# Edits to a minibinder against a Chloroflexota DUF2185 protein

The starting design was an 89-residue helical minibinder that rested mainly through helices 1 and 5 on its target, a DUF2185 domain-containing protein from a Chloroflexota bacterium. Every structure and effect described here was computed, not measured.

Target sequence: MGSKQQRWPFPVGPDARAATTKRIVHEGHPILAVVHDIDGDWEFIDNGPLELDDLMLVHLAHIVEHYPEVIEFADLPPGWEARRVDATSDWRRSPLTVEPN

Starting design: PSRREVLEYVRFLIQVSEYAKENRKEFKEFLEKAKKNLDNIVDYLEKFIIFVVKDPKDKKKLLENYYKVKKEMEENPKKLYEHLLKILQ

Folding the sequences together gives this model.
């Protein structure tokens, strides 16, 4: 049972670079936030601290392959995010807000 | 850096990656110069942006993002080089 050819669901191509973390890619941490920023860029992160050493740029196709649950958010408008508390919690969509320093 | 500053940094890198894809020769030349003189990597990156981004509105927008993250890049030149090198891959 192989997968059928599927339409690519995101507004940017599968080779577009997206931001994520080493924790997600290498350590199997769940994606807890999907961000579609005002400039059209995508981020797939958790709720933990972000440090420069932990950042990775990956092809969007890599994220979809390993975390297919993000496909649900391909229709997220620019300037919006979806977040959940943990891997078994429901997602909530909201407009992107500026985090305090 | 704060969470917001880290996200601005990564957003800037994504934007640079789009211009690197369209200007691979110039981007490789920039990286070779930066490898030889890492203390100047941020200056070389600004020059890359000025050279390859032709539309004045796009150039202004990218330089605004550059200036937002300039301090973080100057404080972490080796890390910046490593991130930019991954864009070629």
């Amino acid at each position: 049972m192989g997968s059928k050819q599927q339409r690519w669901p995101f507004p940017v191509g599968p080779d577009a670079r997206a931001a994520t973390t080493k924790r997600i890619v290498h350590e199997g941490h769940p994606i807890l936030a999907v961000v579609h920023d005002i400039d059209g860029d995508w981020e797939f992160i958790d709720n933990g601290p972000l440090e420069l050493d932990d950042l990775m740029l990956v092809h969007l196709a890599h994220i979809v392959e390993h975390y297919p649950e993000v496909i649900e958010f391909a229709d997220l408008p620019p300037g919006w995010e979806a977040r959940r508390v943990d891997a078994t919690s429901d997602w909530r969509r909201s407009p992107l807000t500026v985090e305090p320093n | 850096p704060s969470r917001r500053e880290v996200l601005e940094y990564v957003r800037f890198l994504i934007q640079v990656s789009e211009y690197a894809k369209e200007n691979r020769k110039e981007f490789k030349e920039f990286l070779e110069k930066a490898k030889k003189n890492l203390d100047n990597i941020v200056d070389y990156l600004e020059k890359f942006i000025i050279f390859v981004v032709k539309d004045p509105k796009d150039k202004k927008k990218l330089l605004e993002n550059y200036y937002k993250v300039k301090k973080e890049m100057e404080e972490n030149p080796k890390k910046l080089y490593e991130h930019l090198l991954k864009i070629l891959q």

On binder helix 1, Val6, Leu7, Tyr9, Val10 and Ile14 covered a nonpolar patch that included target Ala18, Ala19, Leu50, Leu52, Leu55 and Leu57. On helix 5, His83 and Ile87 hydrogen-bonded to target Leu52 and Arg17. Binder Arg11, Lys21, Lys61 and Lys79 formed salt bridges with target Asp37, Asp15, Asp39 and Asp53, respectively.

## Step 1: S17Q

Ser17, on binder helix 1, only grazed target Arg17. S17Q was expected to lower affinity, and the parent sequence, meaning the best design so far, was kept. The variant could not be placed reliably on the target, perhaps because glutamine needed more room.

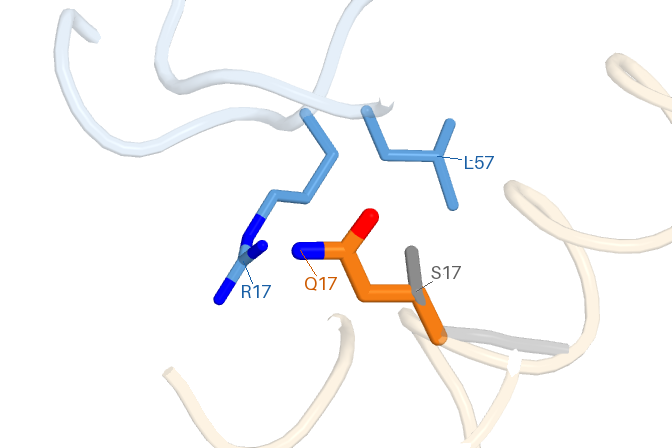
S17Q laid onto the earlier pose, with the old side chain gray, the new one orange, and target Arg17 and Leu57 blue. Dashes in these pictures mark polar contacts in a single prediction; a bond that most other predictions lack is treated as absent in the text.

## Step 2: I87L

Ile87, on binder helix 5, made a backbone hydrogen bond to target Arg17 and touched Leu57. With I87L, predicted binding got better, and this became the parent sequence. Leucine kept both contacts and also leaned against Arg17, probably because branching farther from the backbone suited the site.

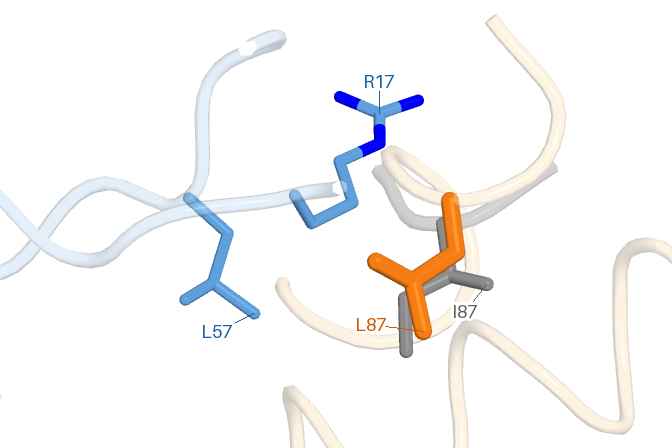
I87L beside target Arg17 and Leu57.

## Step 3: P1L, R3N, Y9I and L87I

Binder Pro1 brushed target Leu52, and Tyr9 rested on it. Arg3 met target Leu50 and the Gly48 backbone, while Leu87 held target Arg17 and Leu57. Computed against the parent sequence, the four edits were negative for binding and were dropped.

Asn3 hydrogen-bonded to the target backbone at Gly48 and Leu50, but Ile9 scarcely reached Leu52, and Leu1 and Ile87 had no stable partners. Poorer packing may have outweighed the new bond, though no edit could be singled out.

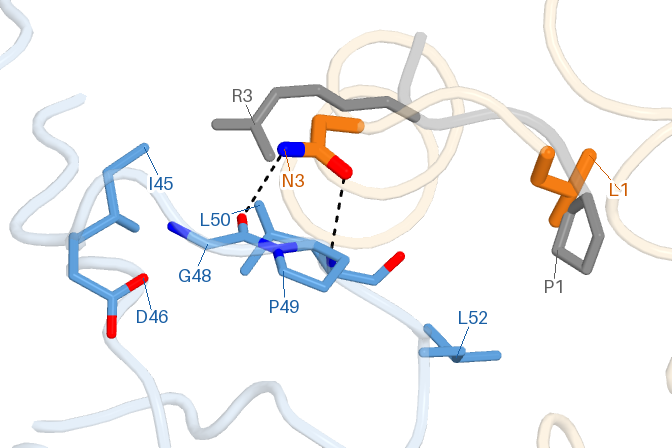
R3N and P1L near target Gly48, Pro49, Leu50 and Leu52.

## Step 4: I14F

Ile14, on binder helix 1, sat against target strand residues Ala18, Ala19, Asp41 and Leu57. I14F was expected to lower affinity and was not kept. Phenylalanine met only Arg17 and Leu57, and binder Val6 and Val10 lost target Leu55 and Ala19. The ring seemed too bulky to let the helix settle.

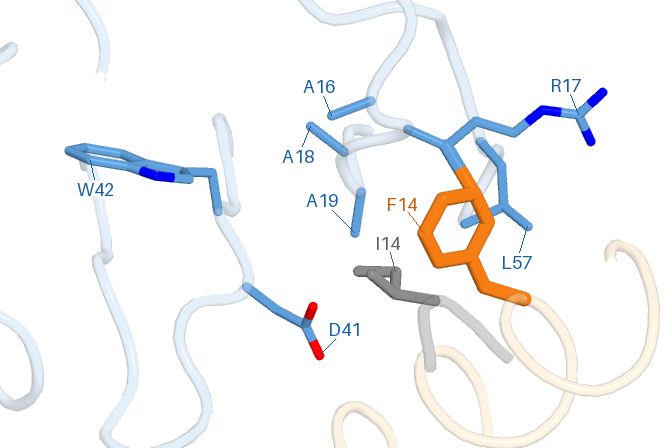
I14F among target Arg17, Ala18, Ala19, Asp41 and Leu57.

## Step 5: V6I, E18W, N76A and L87Q

Binder Val6 contacted target Leu50, Glu51, Leu52 and Leu55, and Glu18 skimmed target Ala16 and Arg17. Loop residue Asn76 touched target Leu52, and Leu87 held Arg17 and Leu57. With these four edits, predicted binding got far worse, so the parent sequence stayed. No dependable pose emerged. Crowding at position 6 or lost nonpolar packing at 87 could have contributed.

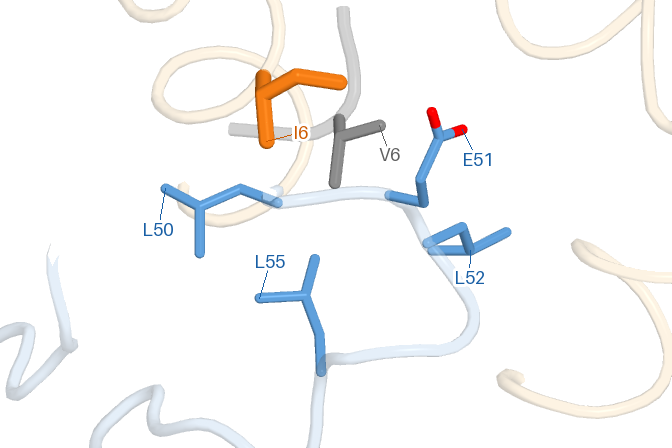
V6I beside target Leu50, Glu51, Leu52 and Leu55.

## Step 6: K79D

Lys79, on binder helix 5, formed a salt bridge with target Asp53. Computed against the parent sequence, K79D was strongly negative for binding and was dropped. The pose was uncertain, but an acid facing Asp53 probably turned attraction into repulsion.

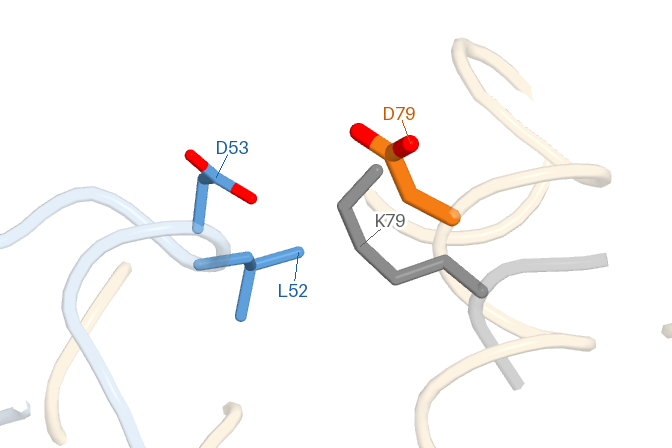
K79D beside target Leu52 and Asp53.

## Step 7: I14E

I14E put an acid where binder Ile14 had met target Ala18, Ala19, Asp41 and Leu57. It was expected to lower affinity and was set aside. Glutamate paired with target Arg17 and still touched Leu57, but the binder shifted. Its Arg3 gained a salt bridge to target Glu43, while Val6 and Leu7 left target Leu50. The new charge pairs apparently could not replace nonpolar packing.

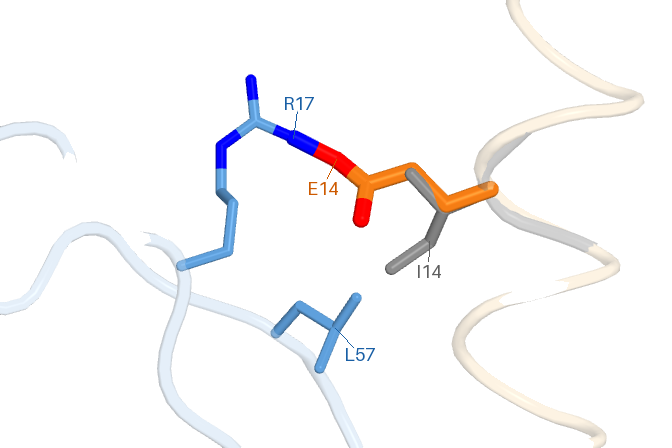
I14E near target Arg17 and Leu57, with the old binder laid onto the new pose.

## Step 8: L13W

Leu13, on binder helix 1, lay against target Leu57. For L13W, modelled binding got far worse, and leucine stayed. The variant found no reliable placement, possibly because tryptophan was too large to fit there.

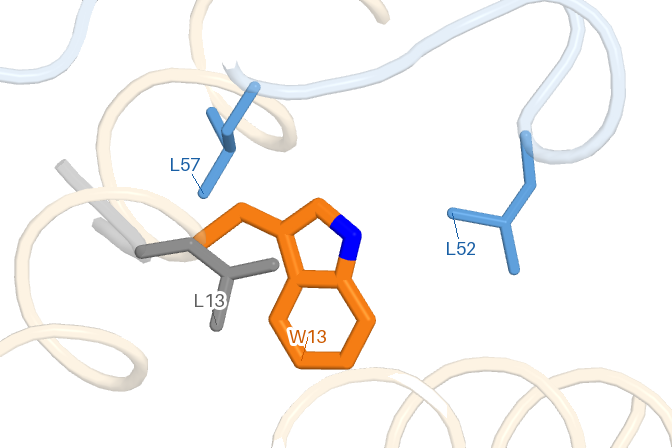
L13W near target Leu52 and Leu57.

## Step 9: L7F, N65A, L87V and Q89R

Binder Leu7 touched target Leu50, and Asn65 on helix 4 had no regular partner. Leu87 and Gln89 made backbone hydrogen bonds to target Arg17, with Leu87 also resting on Arg17 and Leu57. Compared with the parent sequence, the computed outcome was negative, and all four edits were dropped. Without a trustworthy pose, contacts could not explain why.

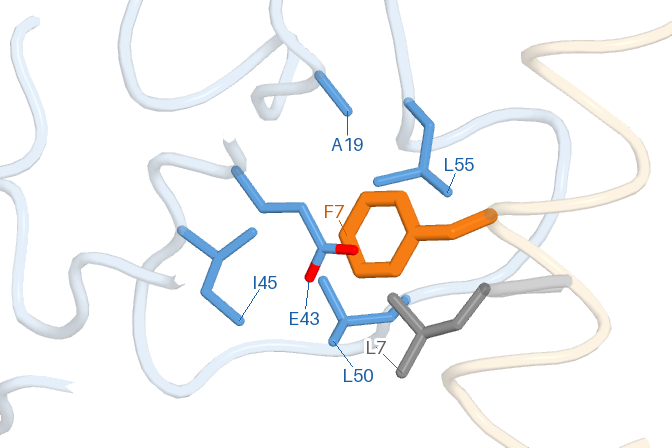
L7F near target Glu43, Ile45, Leu50 and Leu55.

## Step 10: K61R

Lys61, on binder helix 4, paired with target Asp39. K61R was expected to leave affinity about intact, and the parent sequence stayed. Arginine made no lasting contact, suggesting that this salt bridge contributed little.

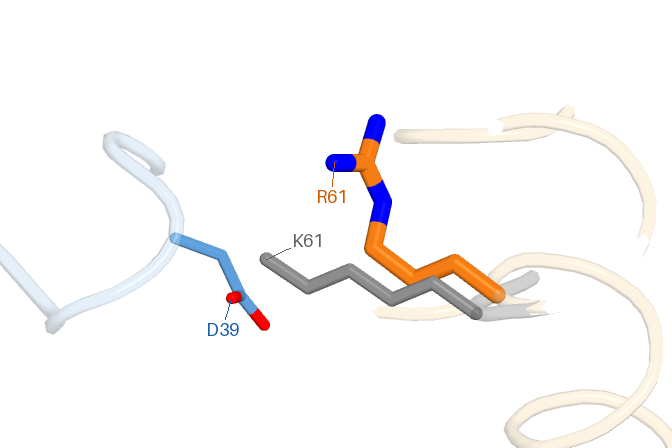
K61R near target Asp39.

## Step 11: E72Q

Glu72, on binder helix 4, leaned on target Leu52. When it came to E72Q, predicted binding got worse, and the edit was dropped. Glutamine had no stable target contact, though whether lost packing or lost charge mattered was unclear.

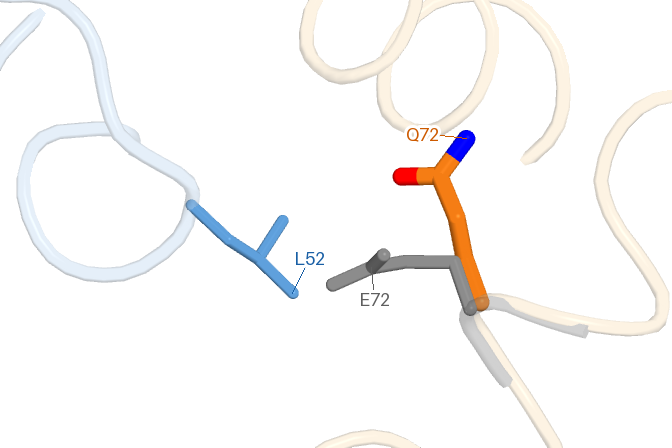
E72Q near target Leu52.

## Step 12: L87E

Binder Leu87 lay against target Arg17 and Leu57. Computed against the parent sequence, L87E was strongly negative for binding, so leucine remained. The complex could not be modelled with confidence. Despite the nearby arginine, the site appeared to prefer nonpolar packing to an acid.

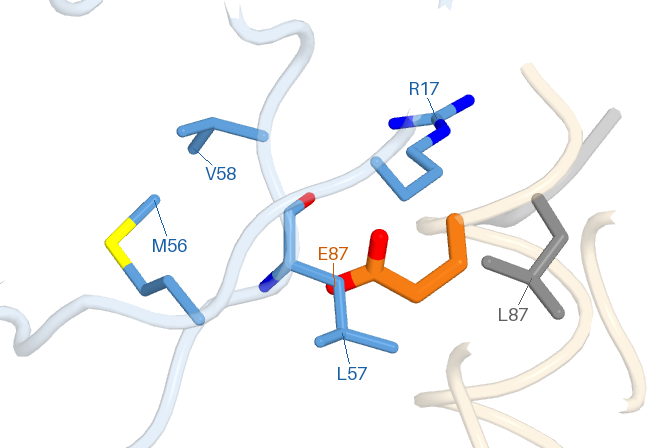
L87E laid onto the earlier pose, near target Arg17, Met56, Leu57 and Val58.

## Step 13: I14W

I14W replaced the binder isoleucine facing target Ala18, Ala19, Asp41 and Leu57. It was expected to lower affinity and was not kept. Tryptophan reached only Arg17 and Leu57, and the pose moved. Helix 1 gained some contacts, but binder Leu7, Val10 and Leu13 lost target Leu50, Ala19 and Leu57, respectively. As with phenylalanine, bulk was the likely cause.

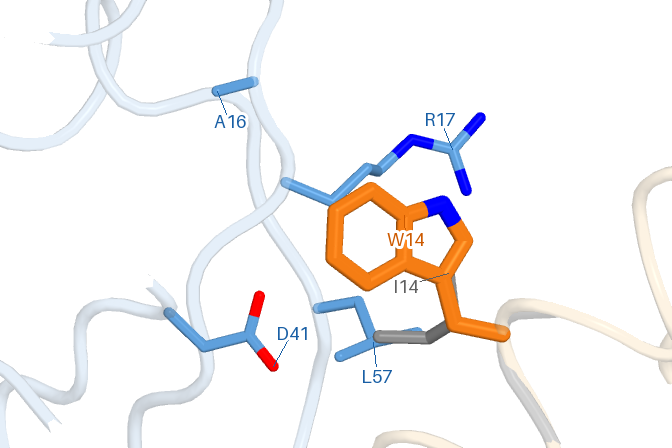
I14W near target Arg17, Asp41 and Leu57, with the old binder laid onto the new pose.

## Step 14: I14A

I14A shortened the same binder side chain, opposite target Ala18, Ala19, Asp41 and Leu57. Predicted binding got worse, and the parent sequence stayed. Alanine kept only Leu57, the pose shifted, and binder Val6 lost target Leu50 and Leu55. Position 14 seemed to need a medium-sized nonpolar residue to seat the helix.

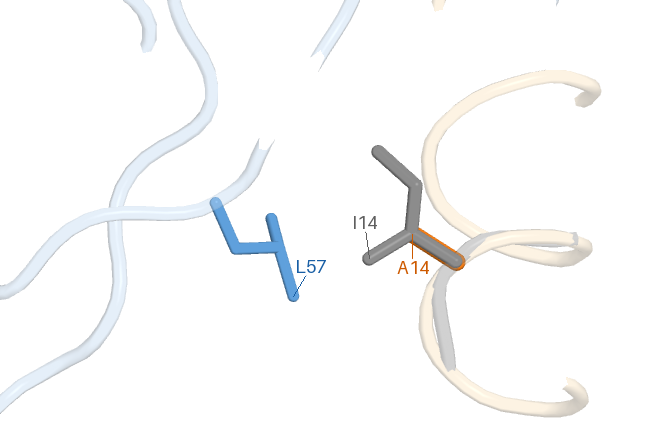
I14A near target Leu57, with the old binder laid onto the new pose.

## Step 15: R4Y, L13I, I14H and K79R

Binder Arg4, on helix 1, had no regular partner. Leu13 and Ile14 shared target Leu57, Ile14 also met Ala18, Ala19 and Asp41, and Lys79 paired with target Asp53. Against the parent sequence, the computed outcome was strongly negative, and the set was dropped. No reliable pose resulted. Earlier steps made I14H a suspect, but its effect was not isolated.

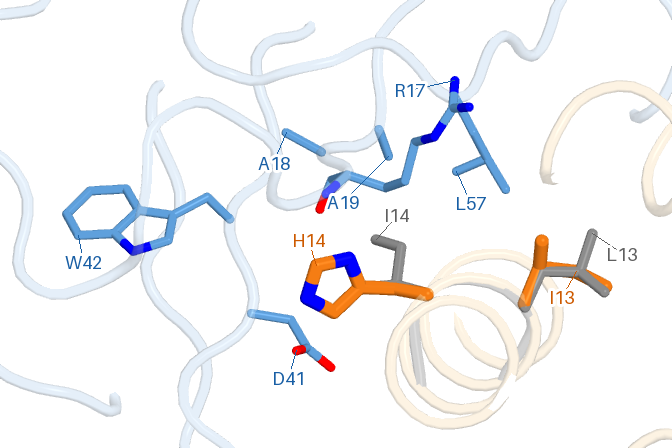
I14H and L13I laid onto the earlier pose, near target Ala18, Ala19, Asp41 and Leu57.

## Step 16: Y9F

Tyr9, on binder helix 1, rested on target Leu52. Y9F was expected to lower affinity, and tyrosine stayed. The variant's placement was uncertain. Only a hydroxyl had been removed, and the contacts did not explain its importance.

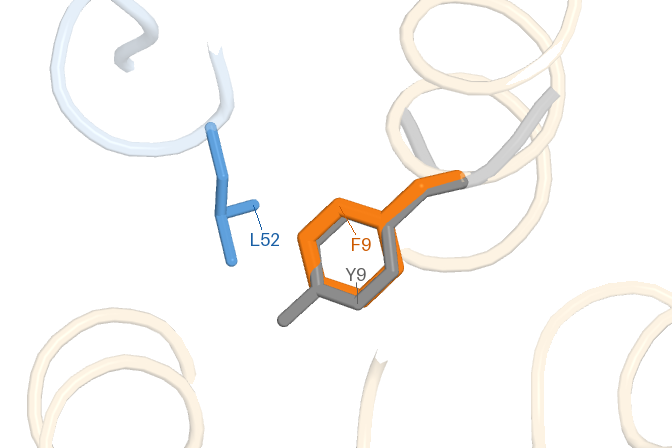
Y9F beside target Leu52.

## Step 17: K86S

Lys86, on binder helix 5, made a backbone hydrogen bond to target Arg17. With K86S, predicted binding got far better, giving a new parent sequence.

Serine kept that bond, and binder His83 gained one to the backbone of target Leu55, while Lys61 and Glu72 lost target Asp39 and Leu52. A small, neutral residue may have let helix 5 settle more closely, or eased repulsion near Arg17.

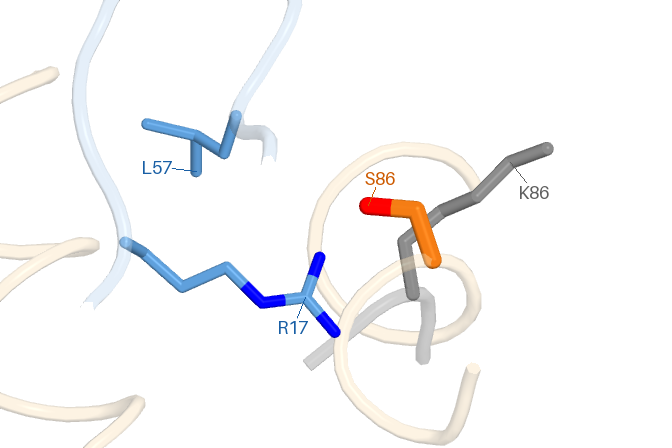
K86S near target Arg17 and Leu57.

## Step 18: L7K

Leu7, on binder helix 1, touched target Leu50. Computed against the parent sequence, L7K was positive for binding and was carried forward.

Lysine formed a salt bridge with target Glu43, and binder Arg11 gained one with Asp41. Binder Glu72 and His83 picked up packing against target Leu52 and Leu55, while Val6 and Ile14 lost Leu55 and Ala18. Charge pairing along this acidic strand probably outweighed those losses.

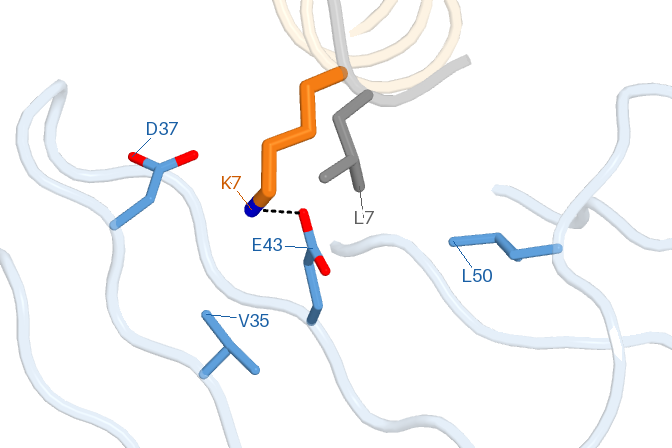
L7K near target Val35, Asp37, Glu43 and Leu50.

## Step 19: K7L, I14L, N65K and E72I

In the parent sequence, Lys7 paired with target Glu43, Ile14 touched target Arg17 and Asp41, Asn65 had no stable partner, and Glu72 met target Leu52. Together, the four edits were expected to raise affinity, and all were kept.

Leu7 returned to target Leu50, and Leu14 contacted target Arg17, Ala18, Asp41 and Leu57. Lys65 formed a salt bridge with target Asp39, and Ile72 lay against Leu52. Binder Arg3 regained target Gly48 and Leu50, although Arg11 lost its bridge to Asp41. Broader nonpolar packing and the new charge pair plausibly helped, but no single edit could be credited.

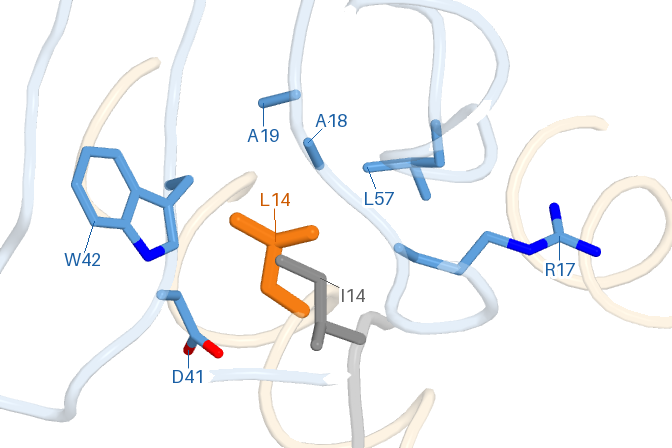
I14L among target Arg17, Ala18, Ala19, Asp41 and Leu57.

## The best design and what the target favored

Step 19 gave the best design, predicted to bind far better than the start. It carried I14L, N65K, E72I, K86S and I87L.

Final design: PSRREVLEYVRFLLQVSEYAKENRKEFKEFLEKAKKNLDNIVDYLEKFIIFVVKDPKDKKKLLEKYYKVKKIMEENPKKLYEHLLSLLQ

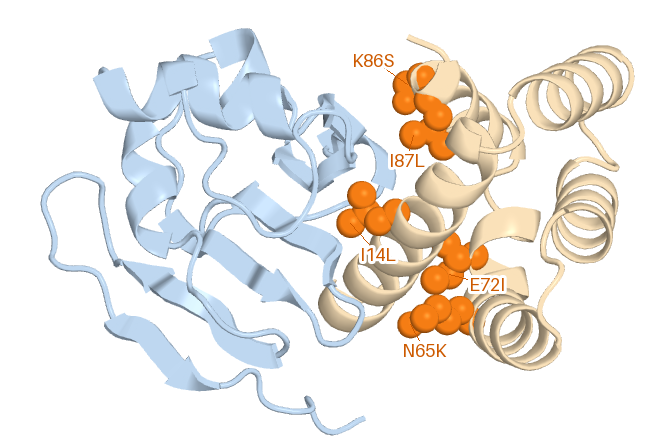
The final complex, with the target pale blue, the binder pale orange, and side chains that differ from the start as orange spheres.

The predictions favored a largely nonpolar face on binder helix 1, with Val6, Tyr9, Val10, Leu13 and leucine or isoleucine at 14 covering the target's alanine and leucine patch. On helix 5, they favored leucine at 87 against target Arg17 and Leu57, small neutral serine at 86, and lysine at 79 opposite target Asp53. Binder Ile72, Asn76 and His83 gathered around target Leu52.

Positive side chains suited the target's acidic edge at Asp39 and Glu43, though not every salt bridge mattered. Binder position 7 could serve either surface: lysine won as a single edit, while leucine appeared in the best combination.

The predictions argued against aromatic, acidic or very small residues at binder position 14, acids at 79 or 87, tryptophan at 13, glutamine at 17 or 72, and removal of the Tyr9 hydroxyl.